Sequence changes in an antibody Fv directed at a Mollicutes acyl carrier protein

One lysine sits at the centre of this site. It lies on a helix of the acyl carrier protein from Mollicutes, and both chains of the antibody reach it. Proteins of this family carry growing acyl chains during fatty acid synthesis. Every structure and every change in binding described here was computed; none was measured.

Target sequence: MDYTDQIIKELKKQGVKGNLTSNTNLKEVGLDSLDLMDMVVKLEDKFNIMVPDEELENIKTIGDLDKLIIKLKG

Starting Fv, heavy chain then light chain: VH: QVQLQQSGAELARPGASVKLSCKASGYTFTDYYMNWVKQRTGQGLEWIGEIDPEDGITYYNEKFKGKATLTADKSSSTAYMQLSSLTSEDSAVYFCTRFNDLGSGPDAGKQYWGQGTLVTVSA VL: QAVVTQESALTTSPGETVTLTCRSSTGIDILESRVNWVQEKPDHLFTGLIGGTSNRAPGVPARFSGSLIGDKAALTITGAQTEDEAIYFCALYHKGIRVFGGGTKLTVL

Backbone model:
Amino acid sequence: MDYTDQIIKELKKQGVKGNLTSNTNLKEVGLDSLDLMDMVVKLEDKFNIMVPDEELENIKTIGDLDKLIIKLKG
Amino acid sequence: QVQLQQSGAELARPGASVKLSCKASGYTFTDYYMNWVKQRTGQGLEWIGEIDPEDGITYYNEKFKGKATLTADKSSSTAYMQLSSLTSEDSAVYFCTRFNDLGSGPDAGKQYWGQGTLVTVSA
Amino acid sequence: QAVVTQESALTTSPGETVTLTCRSSTGIDILESRVNWVQEKPDHLFTGLIGGTSNRAPGVPARFSGSLIGDKAALTITGAQTEDEAIYFCALYHKGIRVFGGGTKLTVL
């Protein structure tokens, strides 16, 4: 149900620093849209999901990404 | 100091398998992907694939699927690459490396490379 | 499959500005990729120079810069030095896949 810890781990592997929570804004920690797309590819494989590109436009926070993963897992 | 220490040179016959190792120190092994790169003499670099040591999940260059198998042992902070069904085309120097995939921030462009392991395949 | 092309060799002189280029000929648009530059010196001494197309890695001299020029990525060395003689690889990173260029041998005479 909650994928927040796994999302945070992936962000840190990509080089994101700081205290990360579900409320963390992805752009404020240095991710641009290309970084988000690349991270999502890793998450798709780890969670066995397919994220439509148009869904990424609505992702602002770690919590938004968690909700999207929950939705896609069904 | 981040260090990636690779195993010694391998001499093998066609059809055999070899398993290379890469021991990481100076950082938390499970916090970063480990990558493997091939360099043939007089040729460029080829990315083989990477492994997340935390969960063992791998990502391969399609060219190396079936050829290379990546594993990691968290307790020894060691990544491994097995090359199977060796041919002369597999003769190369192989590197483990740690890249930073984000394009921004203080660590952009930062890389760590092992010293390389020479694999020679001959009849 | 993507093919990443670099000049095979370039020659420059100390104090000159030289630009190395990196282009993708198929499959992967360089504008949709992150480009890294790495320097190889003898005995497999690899040093990361540029990440994210334009961001200089810690400790890399300011004479190295990365940019986009049209549909190509570029590594520019402003005021080349003799120790810059090396092989330079670009690598494209796109959706989890890395593709290296063939490398440019830079000679500084």
């Amino acid at each position: 149900m909650d994928y927040t810890d796994q999302i945070i781990k992936e962000l840190k592997k990509q080089g994101v620093k700081g205290n990360l929570t579900s409320n963390t804004n992805l752009k404020e920690v240095g991710l641009d849209s290309l970084d988000l797309m690349d991270m999502v590819v890793k998450l798709e494989d780890k969670f066995n999901i397919m994220v439509p590109d148009e869904e990424l436009e609505n992702i602002k926070t770690i919590g938004d990404l968690d909700k999207l993963i929950i939705k896609l897992k069904g | 100091q981040v260090q990636l220490q690779q195993s010694g040179a391998e001499l093998a016959r066609p059809g055999a398998s070899v398993k290379l190792s890469c021991k990481a120190s100076g950082y938390t092994f499970t916090d970063y992907y480990m990558n493997w790169v091939k360099q043939r003499t007089g040729q460029g670099l080829e990315w083989i694939g990477e492994i997340d040591p935390e969960d063992g999940i791998t990502y391969y260059n399609e060219k190396f699927k079936g050829k290379a198998t990546l594993t990691a042992d968290k307790s020894s902070s060691t990544a491994y690459m097995q090359l199977s069904s060796l041919t002369s085309e597999d003769s190369a120097v192989y590197f483990c490396t740690r890249f930073n995939d984000l394009g921004s921030g203080p660590d952009a462009g930062k890389q760590y490379w092992g010293q390389g392991t020479l694999v020679t395949v001959s009849a | 499959q993507a093919v990443v092309t670099q000049e095979s060799a370039l020659t420059t002189s100390p104090g000159e500005t030289v630009t190395l280029t990196c282009r993708s000929s198929t499959g992967i648009d360089i504008l949709e990729s992150r480009v890294n530059w790495v320097q190889e010196k003898p005995d497999h001494l690899f040093t990361g120079l540029i990440g994210g197309t334009s961001n200089r890695a810690p400790g890399v001299p300011a004479r190295f810069s990365g940019s986009l020029i049209g549909d190509k990525a570029a590594l520019t060395i402003t005021g080349a030095q003799t120790e810059d003689e090396a092989i330079y690889f670009c690598a494209l990173y796109h959706k989890g896949i890395r593709v290296f260029g063939g490398g440019t041998k830079l000679t500084v005479l």

Residues are numbered sequentially along each chain, not by an antibody scheme. The central lysine is target K42. In the starting model it forms a salt bridge with heavy-chain E50, lies against heavy-chain Y33 and Y59, and hydrogen-bonds to light-chain Y93. Around it the target surface is strongly charged. K9, K13 and K46 face a cluster of heavy-chain acids in CDR-H2 (D52, E54 and D55), while D32 and D35 face light-chain R34. A less polar patch, including L31, L34, M37 and V41, lies nearer CDR-H3 and the light chain. Each round below compares a variant with the current lead, which at first is the starting Fv.

Round 1. The mutation is heavy-chain D52E, in CDR-H2. It is predicted to be strongly harmful, and the starting Fv remains the current lead. D52 forms salt bridges with target K13 and K46 and rests against K13, with the acid of E10 close by. For E52 the model settles on no reliable placement, so its contacts cannot be compared. Glutamate keeps the negative charge, so the likely problem is its extra length in a spot that fits the shorter acid.

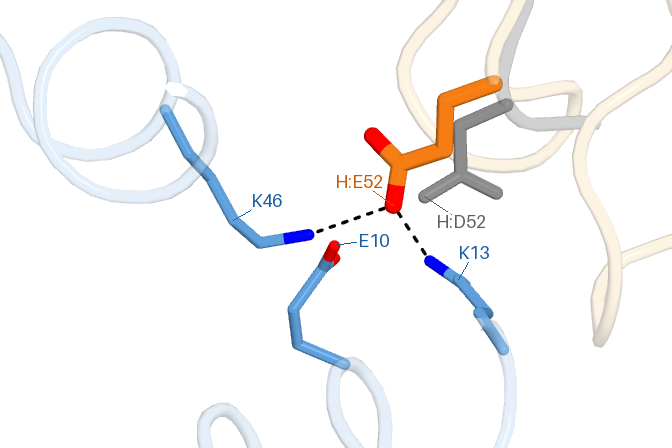
Heavy-chain D52E beside target E10, K13 and K46, with the old side chain in gray, the new one in orange and the target residues in blue. Throughout, dashed lines are the polar contacts of just the one model drawn; the discussion ignores those that don't recur across predictions.

Round 2. Heavy-chain E54D makes the reverse exchange two positions along CDR-H2. By the score it is neither superior nor inferior in any meaningful way, and the current lead is unchanged. E54 forms a salt bridge with target K9, and D54 forms the same one. Both side chains carry the same charge, which is probably what matters most to this lysine.

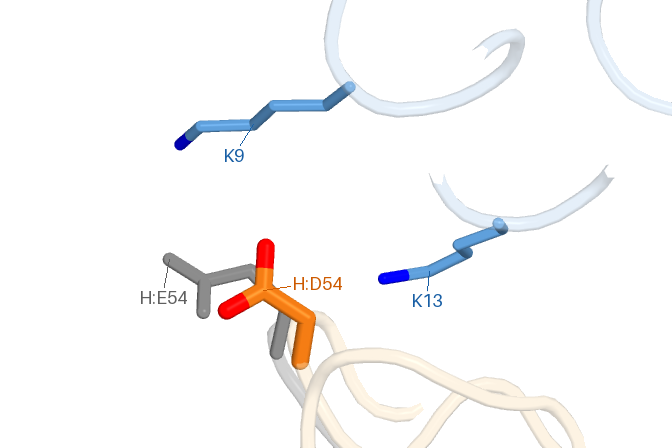
Heavy-chain E54D, with target K9 and K13.

Round 3. Three mutations are combined: heavy-chain L102F in CDR-H3, light-chain V35A in CDR-L1 and light-chain K95L in CDR-L3. Together they are predicted to be harmless, with no real gain, and the current lead stays in place. F102 still lies against target Q14, L31 and D35, but it loses its contacts with G15 and V16 and its backbone pairing with Q14. Heavy-chain P106 now touches G15. L95 keeps its backbone hydrogen bond to D38 and its contact with V41, and adds M37. Position 35 has no lasting target contact before or after. Small gains and losses may cancel here, but the combination cannot show what each mutation does alone.

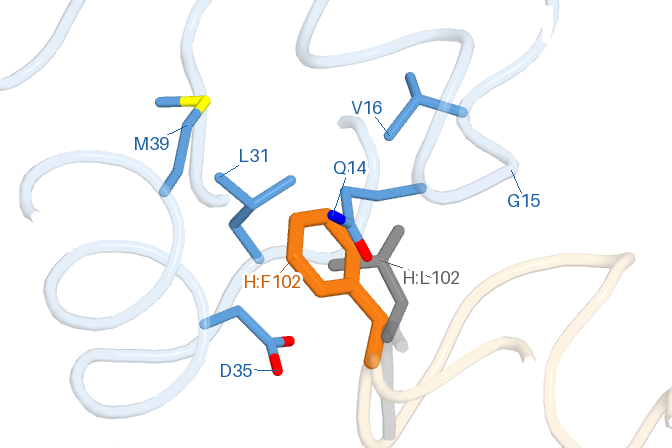
Heavy-chain L102F, with target Q14, G15, V16, L31, D35 and M39.

Round 4. The mutation is heavy-chain I57Y, in CDR-H2. It is superior by the score, and the variant becomes the current lead. I57 only lies against target K46. Y57 keeps that contact and adds hydrogen bonds to D45, both to its side chain and to its backbone. Nearby, D52 gives up its salt bridge with K46 and is no longer close to E10. The gain plausibly comes from tyrosine's polar hydroxyl, which lets one side chain serve both the lysine and its acidic neighbour.

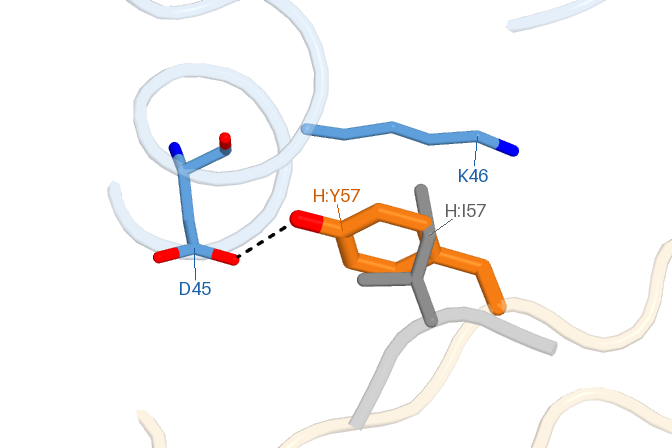
Heavy-chain I57Y, with target D45 and K46.

Round 5. This variant joins heavy-chain Y33L + D55R + Y57D, spread over CDR-H1 and CDR-H2. It is predicted to be strongly harmful and is not carried forward. In the current lead, Y33 hydrogen-bonds to target E10 and spreads over E10, K13 and K42. D55 forms salt bridges with K9 and K46, and Y57 holds D45 and K46. None of the three replacements has a dependable modelled position. Placing arginine opposite two lysines is an obvious charge conflict, but the three effects cannot be separated.

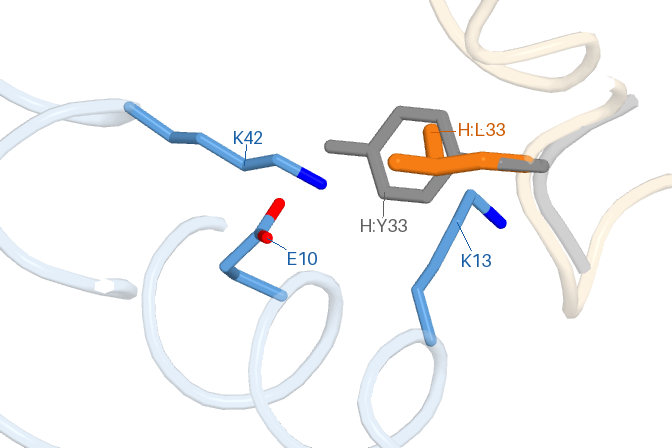
Heavy-chain Y33L laid onto the earlier design's pose, with target E10, K13 and K42.

Round 6. Heavy-chain D52Q returns to the position changed in round 1. It is far inferior by the score, and the current lead holds. D52 now forms salt bridges with target K9 and K13. Q52 has no trustworthy placement, so the new contacts are unknown. Glutamine is both uncharged and longer than aspartate, so it probably fails on charge as well as size.

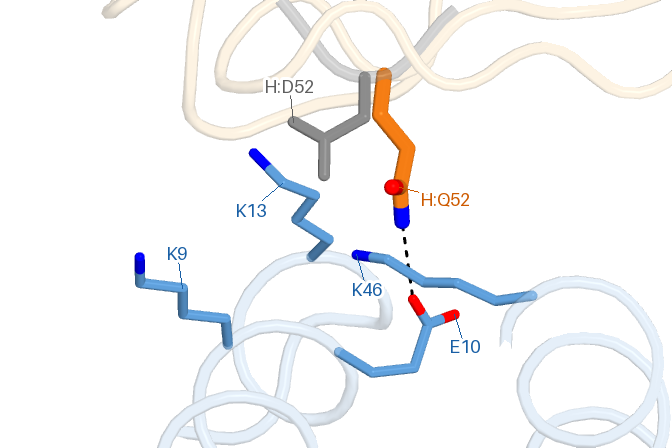
Heavy-chain D52Q, with target K9, E10, K13 and K46.

Round 7. The pair is heavy-chain E50Y + Y59D, both in CDR-H2. It is predicted to be strongly harmful and is set aside. E50 forms a salt bridge with target K42, whereas Y50 only lies against that lysine. Y59 hydrogen-bonds to the backbone of K42 and covers K42 and D45, whereas D59 brings a negative charge close to the negative D45. D52 regains a salt bridge with K46, but Y57 loses its bond to the backbone of D45. One mutation removes a favourable charge and the other adds an unfavourable one; which costs more is not resolved.

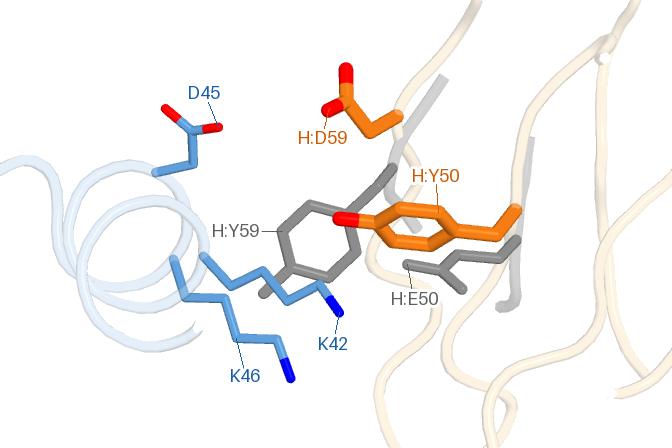
Heavy-chain E50Y + Y59D, with target K42, D45 and K46.

Round 8. Heavy-chain D55N is a single mutation in CDR-H2. The prediction is again strongly harmful, and the current lead does not change. D55 forms salt bridges with target K9 and K46. N55 cannot be placed with confidence. Since asparagine is almost the same size as aspartate but carries no charge, the lost negative charge is the likeliest reason.

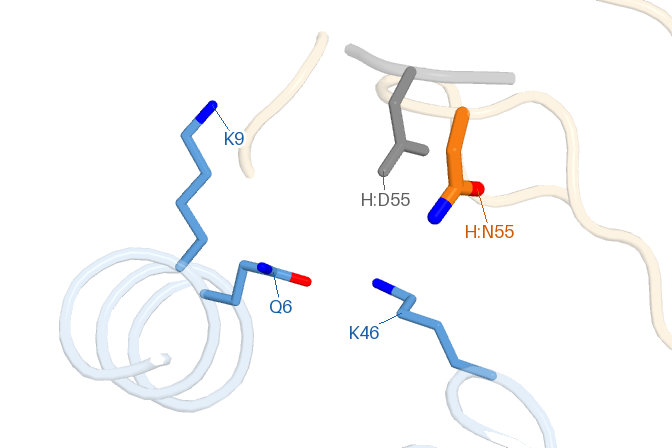
Heavy-chain D55N, with target Q6, K9 and K46.

Round 9. Heavy-chain Y33D, in CDR-H1, is tested alone. It is far inferior by the score, and the current lead is kept. D33 gains salt bridges with target K13 and K42, yet it loses the hydrogen bond to E10 and the broad contact with E10 and K42. Heavy-chain T30 also loses its backbone bond to K13, and E54 its salt bridge with the same lysine. Two new charge pairs apparently do not make up for the lost aromatic ring.

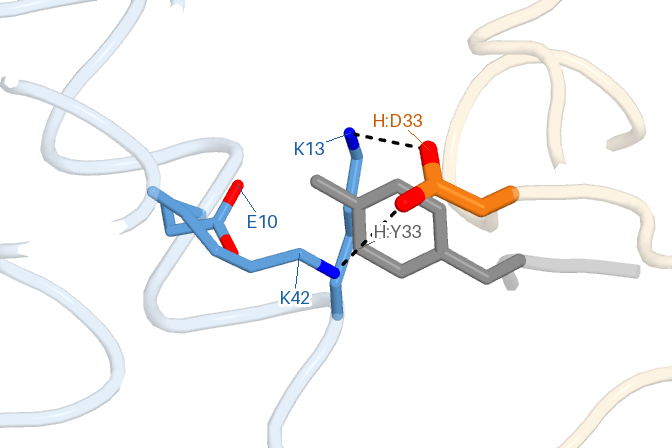
Heavy-chain Y33D, with target E10, K13 and K42.

Round 10. Heavy-chain D55T in CDR-H2 is paired with light-chain R34G in CDR-L1. The pair is predicted to be strongly harmful, leaving the current lead as it was. D55 holds target K9 and K46. On the other side of the site, R34 forms salt bridges with D32 and D35 and covers L34. Neither replacement is placed reliably. Both remove a charge that had opposite-charge partners, which may explain the result, though the share due to R34G is unknown.

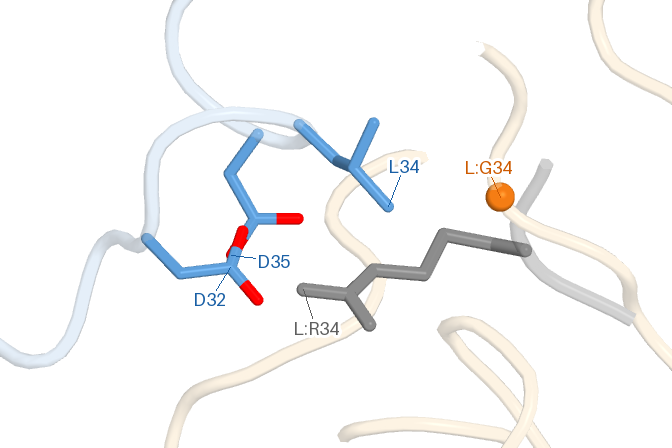
Light-chain R34G, with target D32, L34 and D35.

Round 11. Heavy-chain S104R in CDR-H3 is combined with light-chain K95R in CDR-L3. The pair is predicted to be helpful and becomes the current lead. S104 only hydrogen-bonds to the backbone of target G30. R104 keeps that bond, adds a salt bridge with D35 and reaches over G15 and L31. R95 makes the same contacts as K95: M37, V41 and a backbone bond to D38. Elsewhere, light-chain E32 now touches L34, while heavy-chain E54 and D107 lose salt bridges with K13 and K17. The new contacts point to R104, whose length and positive charge suit D35, but the two mutations were never separated.

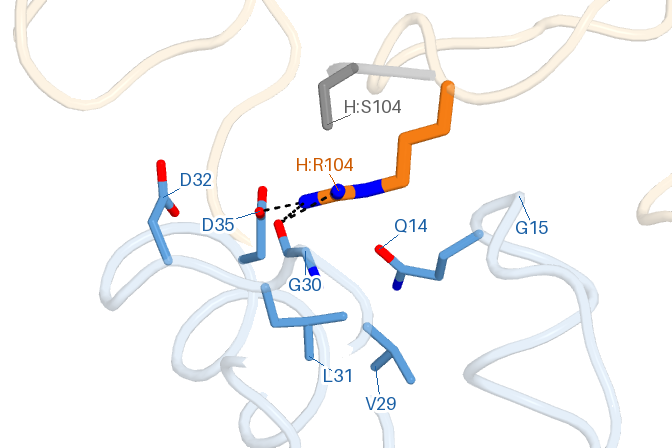
Heavy-chain S104R, with the old binder laid onto the new pose and target Q14, G15, V29, G30, L31, D32 and D35.

Round 12. The mutations are heavy-chain E54Y, in CDR-H2, and light-chain R95H, in CDR-L3. Together they are predicted to be strongly harmful, so the current lead survives. Y54 still touches target K9 but cannot form the salt bridge that E54 made. H95 keeps its backbone bond to D38 and its contact with V41, but no longer reaches M37. D55 also loses its salt bridge with K9, although D52 and D107 gain ones with K46 and K17. Loss of the acid beside K9 is a reasonable suspect, but the contribution of H95 remains open.

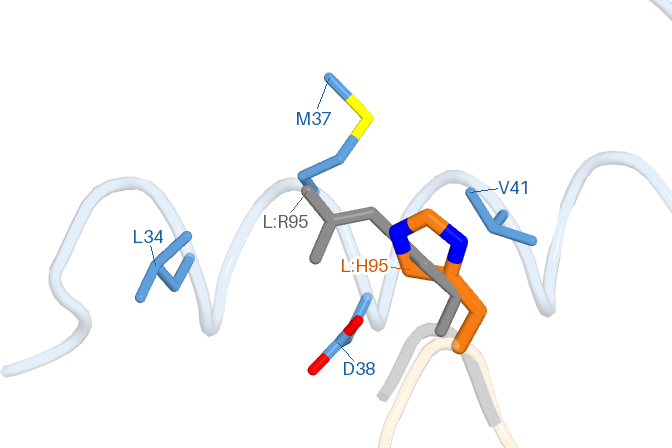
Light-chain R95H, with target L34, M37, D38 and V41.

Round 13. Three mutations arrive together: heavy-chain E54D in CDR-H2, heavy-chain G105S in CDR-H3 and light-chain G96Y in CDR-L3. The combination is superior by the score and replaces the current lead. D54 retains the contact and salt bridge with target K9, and position 105 has no steady target contact before or after. G96 barely meets K42, whereas Y96 covers V41, K42 and D45 and hydrogen-bonds to D45. Heavy-chain Y33 also gains a hydrogen bond to K42, while R104 moves off L31. The added aromatic surface of Y96 is the clearest new feature, though the gain belongs to the set.

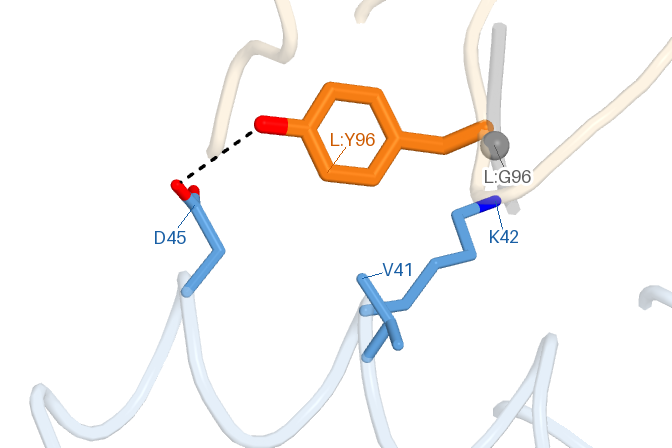
Light-chain G96Y, with target V41, K42 and D45.

Round 14. Heavy-chain E50Y + Y57R changes two CDR-H2 positions. It is predicted to be strongly harmful and is dropped. Y50 makes only marginal contact with target K42, in place of the salt bridge from E50. R57 forms salt bridges with E10 and D45, but its positive charge also lies close to K46. Y33 loses its hydrogen bond to K42, and D52 its salt bridge with K9. The lost acid at 50 and the added positive charge at 57 could both contribute.

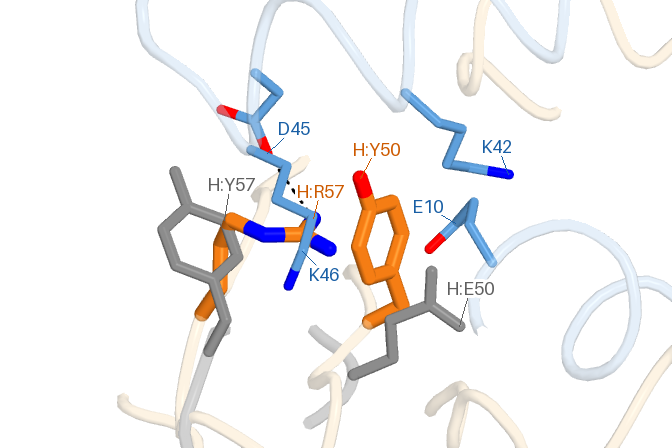
Heavy-chain E50Y + Y57R, with target E10, K42, D45 and K46.

Round 15. Light-chain R95L + Y96G alters two neighbours in CDR-L3. The pair is inferior by the score, plainly but not drastically, and the current lead is retained. L95 keeps M37, V41 and the backbone bond to target D38, but lacks the salt bridge that R95 makes with D38. G96 gives up all contact with V41, K42 and D45 and only grazes D38. Heavy-chain Y33 loses its hydrogen bond to K42 as well. The loss fits the removal of one charge and one aromatic ring, in unknown proportion.

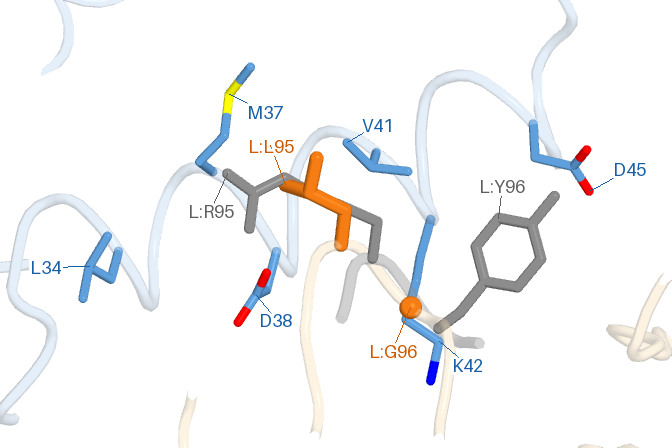
Light-chain R95L + Y96G, with target L34, M37, D38, V41, K42 and D45.

The overall best is therefore the variant from round 13. It carries heavy-chain E54D + I57Y + S104R + G105S and light-chain K95R + G96Y, and its predicted binding is far better than that of the starting Fv.

Best Fv, heavy chain then light chain: VH: QVQLQQSGAELARPGASVKLSCKASGYTFTDYYMNWVKQRTGQGLEWIGEIDPDDGYTYYNEKFKGKATLTADKSSSTAYMQLSSLTSEDSAVYFCTRFNDLGRSPDAGKQYWGQGTLVTVSA VL: QAVVTQESALTTSPGETVTLTCRSSTGIDILESRVNWVQEKPDHLFTGLIGGTSNRAPGVPARFSGSLIGDKAALTITGAQTEDEAIYFCALYHRYIRVFGGGTKLTVL

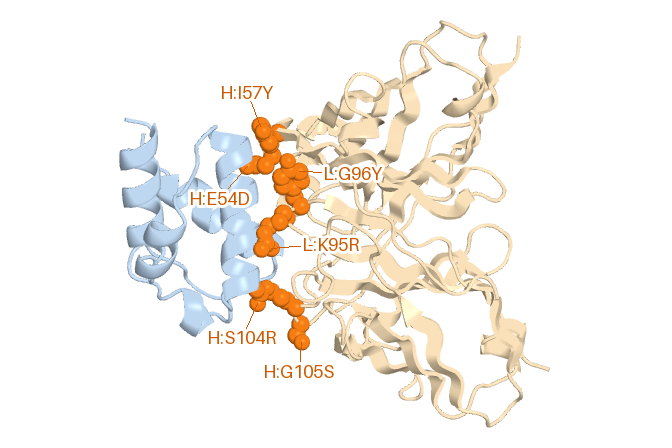
The whole final complex, with the target in pale blue, the binder in pale orange and the side chains that differ from the start shown as orange spheres.

What this target wants from a binder, according to the predictions, is charge of the right sign in the right place, joined by tyrosines that span the mixed surface. Facing K9, K13 and K46, the heavy chain needs acids. Position 52 favors aspartate specifically, since both longer replacements fail. Position 55 also needs its negative charge, as the asparagine variant shows most directly. Position 54 accepts either acid, and tyrosine there appears only in a failed pair. An acid at position 50 suits K42, although it was only ever replaced alongside another mutation.

Tyrosine is favored at heavy-chain 33, where even an aspartate that gains salt bridges does badly, and at 57, where it serves D45 and K46 together. Y59 probably matters too, but its one replacement was not tested alone. On the acidic side, arginine at heavy-chain 104 and light-chain 34 suits D35, with D32 also within reach of R34; the support for each comes from paired mutations. Light-chain 95 appears tolerant: lysine, arginine and leucine all keep the contacts with M37 and V41, and arginine can add a salt bridge with D38. Tyrosine at light-chain 96 is favored for covering V41, K42 and D45, again with shared credit.

The predictions advise against neutralizing the CDR-H2 acids, lengthening D52, placing positive charge near the lysines or negative charge near D45, and giving up the tyrosine at heavy-chain 33 for a new salt bridge.